The target is an antibiotic biosynthesis monooxygenase, or possibly one domain of it: MFLLVAHFRDDRPDGAAGTGEPEVPSPAELLAAAPECRWLRYARSTEDVRRRVLVAEFGTAADYRAALSPFHVRESVVPWLSTADVAWTGLSEVLLSADGGSVDRHVPTVDPDGG

The binder is a nanobody, and it starts as: QVQLVESGGGLVQAGDSLRLSCAASGRPLRNSVDGWFRQALGKEREFVAVIIQLLELTYYTDSVKGRFTISRDNAKNTVYLQMNSLKPEDTAVYYCARVQNPRNLSPSSPNYYDYWGQGTQVTVSS

Backbone model:
């Protein structure tokens, strides 16, 4: 179980969240429609409307790569994700999940030093 | 200011392998995007491969999928292109390219990249 998290602070009017622009960027909608994407949240900061966060879940790292493989997805979603704030963006393996009182603990499968 | 230096090109026969290297000056940046482009004689520079370190993604032009592999060694600040099963149509000057502050543009476009190496010749004879 993997979580993509991306933070945006967009000061540019081009494709940016702001007055006169769509609240949800079309790349976020394309990713949300990917069959490998289990769920997605795209949220606006309550303190600064230019700050946005994307959170999306995938079953495996391969599912994540498959979601971003179709040409029309990678040519819009990947460039958009590449503008995210480097400090707060990346793919993470889920260690704990909960849904409606059901709690699951997960053993990590990825070791970056095991290479 | 970043300097990129390619190496590993040469003359080989069809079916052979080569590994290209691209050494970058300065410290490695987690958000940098690194690509390989190639230019055959009389043709425009074309996209070959890209690695997007932050997102753990790699992409390839269709003609090299399954044969070429892009990778990055962060400790050495070096990007590699492993080229297997080389064909005469792979003959070109190969350029590495880097952007350190990615924009909302296609990484397949040369205009995405701010820094370019000088190129290394790869010649594949039949």
């Amino acid at each position: 179980m993997f979580l993509l998290v991306a933070h945006f602070r967009d000061d540019r009017p081009d494709g940016a969240a702001g007055t006169g622009e769509p609240e949800v960027p079309s790349p976020a909608e394309l990713l949300a429609a990917a069959p490998e994407c289990r769920w997605l949240r795209y949220a606006r900061s309550t303190e600064d409307v230019r700050r946005r966060v994307l959170v999306a879940e995938f079953g495996t790292a391969a599912d994540y790569r498959a979601a971003l493989s179709p040409f029309h997805v990678r040519e819009s979603v990947v460039p958009w994700l590449s503008t995210a704030d480097v400090a707060w963006t990346g793919l993470s393996e889920v260690l704990l999940s909960a849904d409606g009182g059901s709690v699951d603990r997960h053993v990590p499968t990825v070791d970056p030093d095991g290479g | 200011q970043v300097q990129l230096v390619e190496s590993g090109g040469g003359l080989v026969q069809a079916g052979d392998s080569l590994r290209l290297s691209c050494a970058a000056s300065g410290r490695p940046l987690r958000n940098s995007v690194d690509g390989w482009f190639r230019q055959a004689l009389g043709k425009e520079r074309e996209f070959v491969a890209v690695i997007i370190q932050l997102l753990e993604l790699t992409y390839y032009t269709d003609s090299v999928k399954g044969r070429f592999t892009i990778s990055r060694d962060n400790a050495k600040n070096t990007v590699y292109l492993q080229m297997n099963s080389l064909k005469p149509e792979d003959t070109a000057v190969y350029y590495c390219a880097r952007v350190q502050n990615p924009r909302n543009l296609s990484p397949s476009s040369p205009n995405y990249y701010d820094y370019w190496g000088q190129g290394t010749q790869v010649t594949v004879s039949s």

The site is a mostly helical patch spanning the target's Y64 to T83, with the loop residues V86 and T89 alongside. All three of the nanobody's binding loops, CDR1 to CDR3, reach it. Residues are numbered sequentially along each chain, without an antibody numbering scheme.

The structures and outcomes here come from a model and have not been checked by experiment. Each design makes one substitution in the template, meaning the best design so far, and is compared with it.

## N31D

What happens when an amide in CDR1 becomes an acid? The binder's N31 rests against the target's V86, and N31D leaves predicted binding about unchanged. Aspartate, similar in shape, keeps that contact, though the binder's R30 and Y59 lose some of theirs. The template keeps N31.

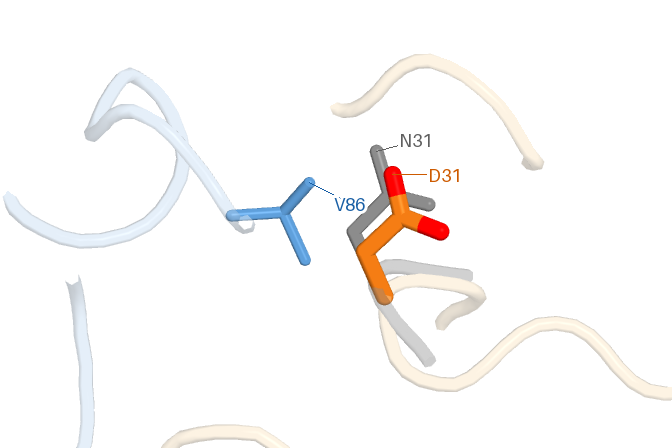
N31D beside the target's V86, with the old side chain in gray, the new one in orange and the target in blue. In every panel, a dashed line is a polar contact in that particular model; the description keeps to bonds found in a majority of the models.

## P107L

Can leucine stand in for CDR3's P107, which only grazes the target's P79? With P107L, predicted affinity rises, and this becomes the template. Leucine packs against the target's V78 and P79, and the binder's I52 now meets V78 too, while its S108 loses a hydrogen bond to the target's E75. Either the added packing or release from proline's backbone constraint could be responsible.

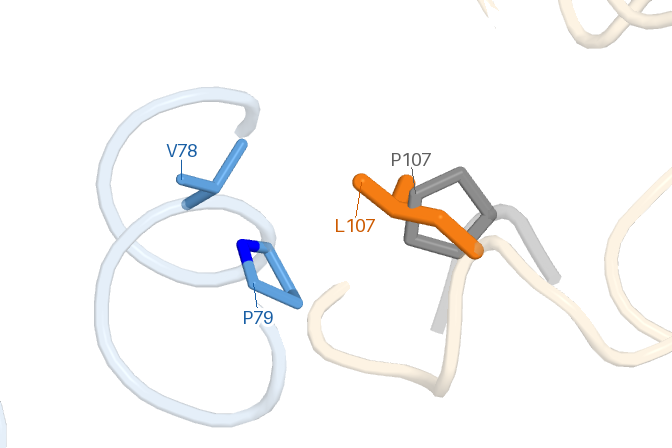
P107L with the target's V78 and P79.

## L105I

Does branching matter at the binder's L105, which just brushes the target's P79? L105I is predicted to be harmless, but is not carried forward. Isoleucine makes the same faint contact, so the target probably has little chance to distinguish the two.

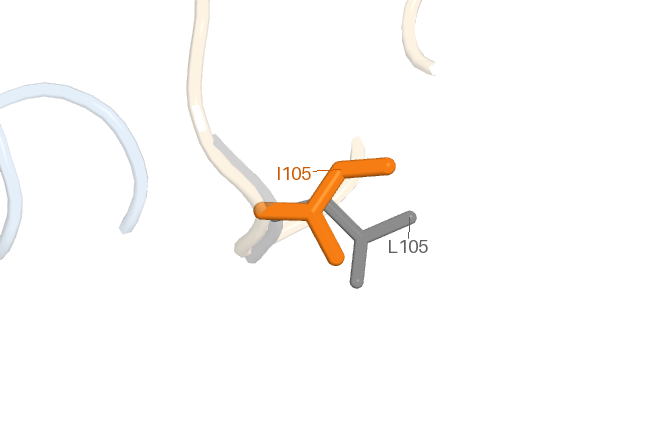
L105I, with no target residue near enough to be drawn.

## Y112G

What does removing the ring of the binder's Y112 do, given its marginal contact with the target's S82? Predicted binding is essentially unchanged by Y112G, and the template stays. Glycine makes no lasting contact. Elsewhere in CDR3, N104 lets go of the target's W80, while P102 reaches the target's T83 and the L107 backbone hydrogen-bonds to its E75. These shifts may offset one another.

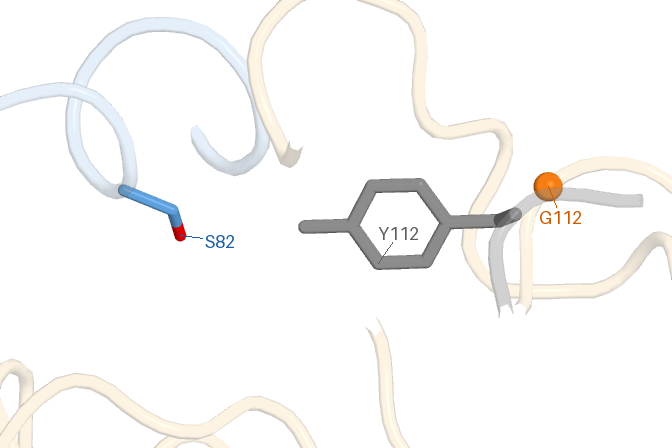
Y112G near the target's S82.

## P102N

How does a polar side chain fare in place of the binder's P102, which packs against the target's S82? P102N is predicted to be harmful. Asparagine hydrogen-bonds to the S82 backbone and touches both S82 and T83 on the target, but the binder's N104 loses its hydrogen bond and packing with the target's W80. Proline may be holding CDR3 in a useful shape, and it stays.

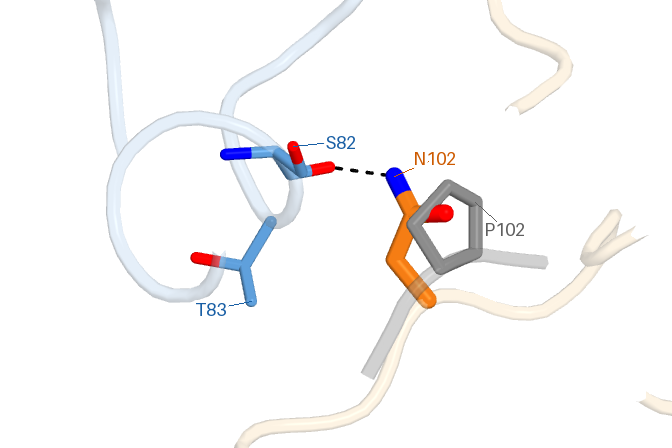
P102N with the target's S82 and T83.

## L107N

And asparagine for the binder's L107, now lying against the target's V78 and P79? L107N improves predicted binding and becomes the template. The contacts do not explain this, since asparagine only skims V78. With both leucine and asparagine ahead of proline, the earlier gain may have owed more to freeing the backbone than to hydrophobic packing.

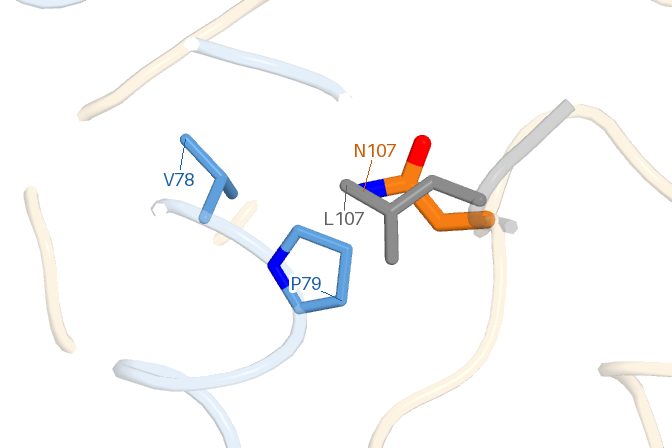
L107N with the target's V78 and P79.

## N31W

What does a large aromatic do where the binder's N31 meets the target's V86? Predicted affinity falls with N31W. Tryptophan still touches V86, but the binder's R30 no longer packs there. That also happened with the neutral N31D, so it cannot be the whole explanation, and the ring's bulk may be the problem.

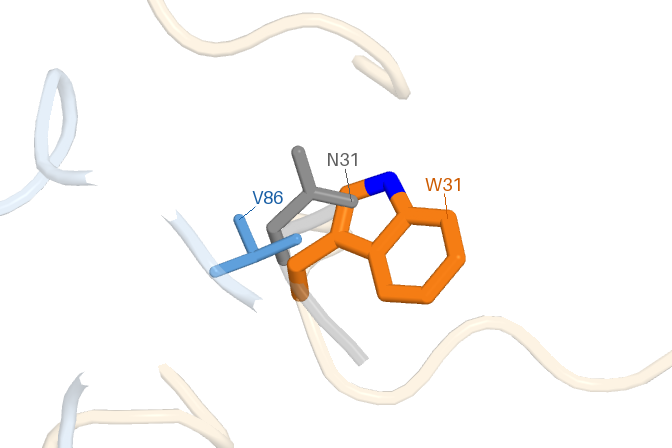
N31W beside the target's V86.

## R30Y

Can tyrosine take over from the binder's R30, which packs on the target's V86 and hydrogen-bonds to the backbone of V86 and T89? R30Y greatly reduces predicted binding. Tyrosine loses those bonds and hardly reaches V86. Arginine's long, flexible chain, tipped with several hydrogen-bond donors, probably suits this loop's backbone carbonyls in a way a rigid ring cannot.

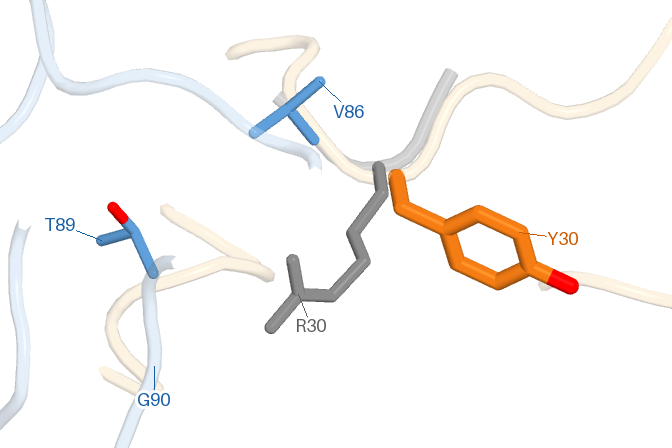
R30Y with the target's V86, T89 and G90.

## L55D

What about an acid at L55 in CDR2? This leucine packs against the target's L81, and its backbone hydrogen-bonds to the target's Y64. L55D is predicted to be very harmful. The model no longer settles on a binding pose, so there are no new contacts to read. A likely cause is the cost of stripping water from a charged group on a hydrophobic surface.

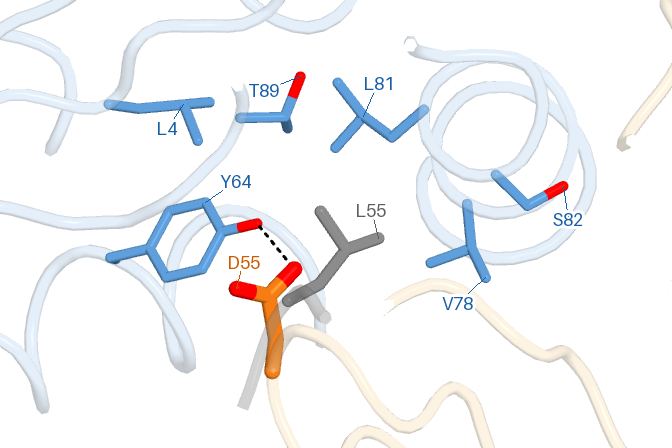
L55D among the target's L4, Y64, V78, L81, S82 and T89.

## L54Q

How does glutamine compare with the binder's neighboring L54, which sits against the target's V86 and T89? Predicted binding is reduced by L54Q. Glutamine brushes many target residues between L81 and G90 without packing firmly on any. A compact hydrophobic side chain seems to fit here better than a flexible polar one.

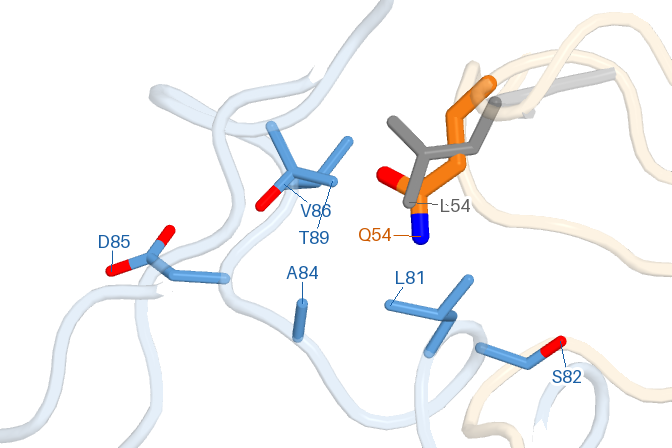
L54Q with the target's L81, S82, A84, D85, V86 and T89.

## P102N with N107 in place

Does P102N behave differently now that the template carries N107? The binder's proline still packs on the target's S82, and replacing it makes predicted affinity fall sharply. Asparagine again touches S82 and bonds to its backbone, this time without packing on the target's T83. The contacts do not account for so large a drop, which fits the idea that proline shapes the loop.

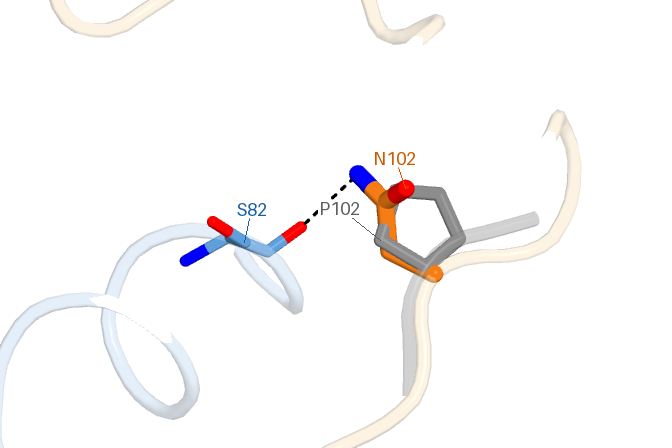
P102N beside the target's S82.

## R103L

What follows if CDR3's R103, in only glancing contact with the target's P79 and T83, becomes leucine? Predicted binding is much reduced with R103L, and no reliable pose emerges. Such slight contacts cannot explain the loss. Arginine may support the loop's conformation or supply a useful charge.

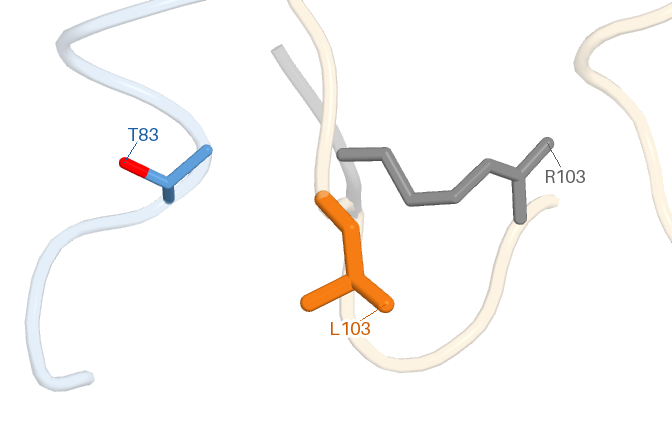
R103L laid onto the template's pose, near the target's T83.

## Y59D

Is an acid a good exchange for the binder's Y59? This CDR2 tyrosine packs on the target's R74 and V78 and hydrogen-bonds to the backbone of its L68. Y59D is predicted to be harmful. Aspartate forms a salt bridge with R74 but gives up L68 and V78, and the binder's I52 also leaves V78. One charge pair, competing with water, apparently cannot replace the ring's packing and hydrogen bond.

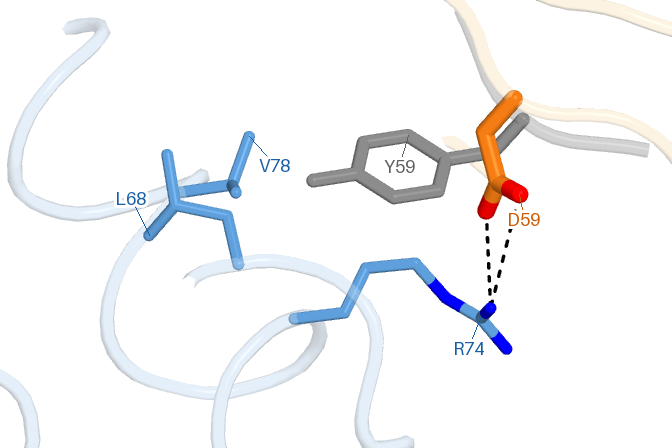
Y59D with the target's L68, R74 and V78.

## L105R

How does a positive charge sit at the binder's L105, still at the fringe of the target's P79? Predicted affinity holds roughly steady with L105R, and the template keeps leucine. Arginine grazes P79 just as leucine does, suggesting a position exposed enough to leave the charge in water.

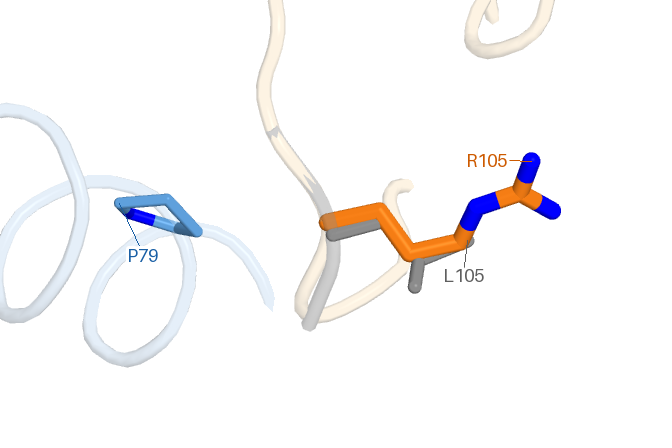
L105R near the target's P79.

## V33T

Does it matter if a methyl group becomes a hydroxyl at CDR1's V33, which scarcely meets the target's S82? Predicted affinity falls steeply with V33T, and the model cannot place the binder with confidence. The lost contact is too faint to explain this. Threonine has nearly valine's shape, so its polarity may disturb the packing that supports the nanobody's own loops.

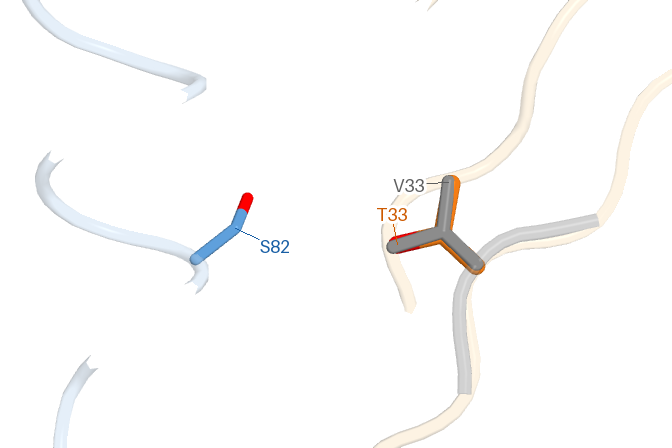
V33T laid onto the template's pose, near the target's S82.

## I52Y

What does a larger side chain do at the binder's I52, which packs against the target's V78? I52Y reduces predicted binding. Tyrosine keeps V78 and adds the target's S82, which the binder's L55 now touches as well. The added contacts do not explain a decline, though the ring may crowd its neighbors.

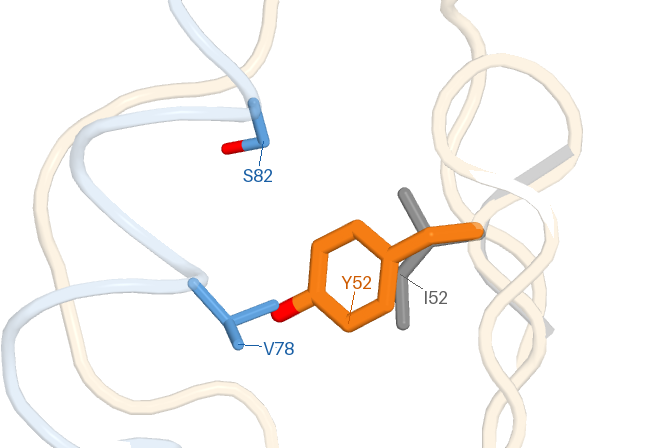
I52Y with the target's V78 and S82.

## L105I with N107 in place

How does L105I fare in the current template, where the binder's leucine still only brushes the target's P79? This time it is predicted to be helpful, and it is carried forward. Isoleucine's contact is just as faint, so the interface offers no explanation. Its branching near the backbone may favor a useful loop shape alongside N107, since the same substitution was neutral alongside L107.

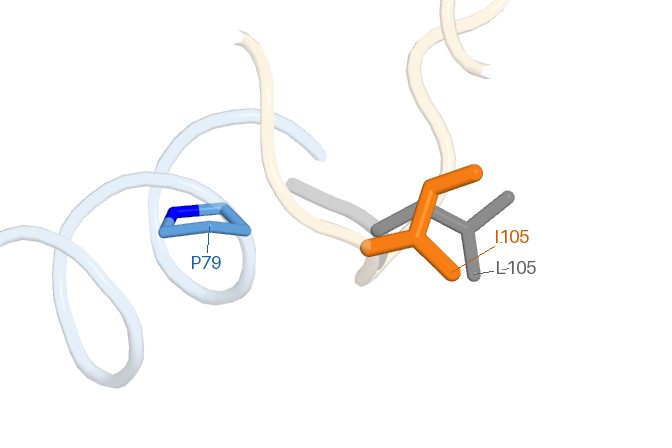
L105I near the target's P79.

## What this target wants

The best design is L105I + P107N relative to the start, with greatly improved predicted binding and a confidently modelled interface: QVQLVESGGGLVQAGDSLRLSCAASGRPLRNSVDGWFRQALGKEREFVAVIIQLLELTYYTDSVKGRFTISRDNAKNTVYLQMNSLKPEDTAVYYCARVQNPRNISNSSPNYYDYWGQGTQVTVSS

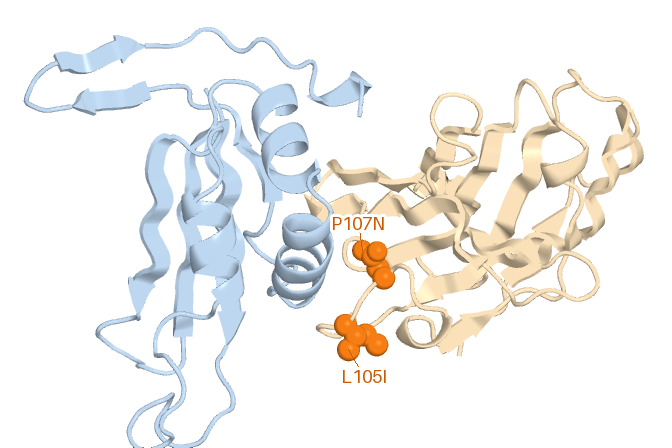
The final complex, with the target in pale blue, the binder in pale orange and the side chains changed from the start as orange spheres.

The predictions favor a hydrophobic CDR2 against the target's Y64, L68, V78, L81 and V86. That means leucine at binder positions 54 and 55, isoleucine at 52, and tyrosine at 59 for both packing and a hydrogen bond. The binder's L57 also packs here, though it was never varied. In CDR1, they favor arginine at 30 to bond with the target's loop backbone, a small side chain at 31 and valine at 33.

In CDR3, the binder's N104 and S106, both untested, hydrogen-bond to the target's W80 backbone and E75, respectively. Around them, the predictions favor P102, R103, I105 and N107, perhaps for the shape they give the loop.

They argue against polar replacements for the CDR2 leucines, large rings at binder positions 30, 31 and 52, proline at 107, and trading Y59 for a salt bridge. Light contact is also no guarantee that a residue can be replaced: the binder's V33 and R103 hardly meet the target, yet the substitution tried at each is predicted to be very harmful.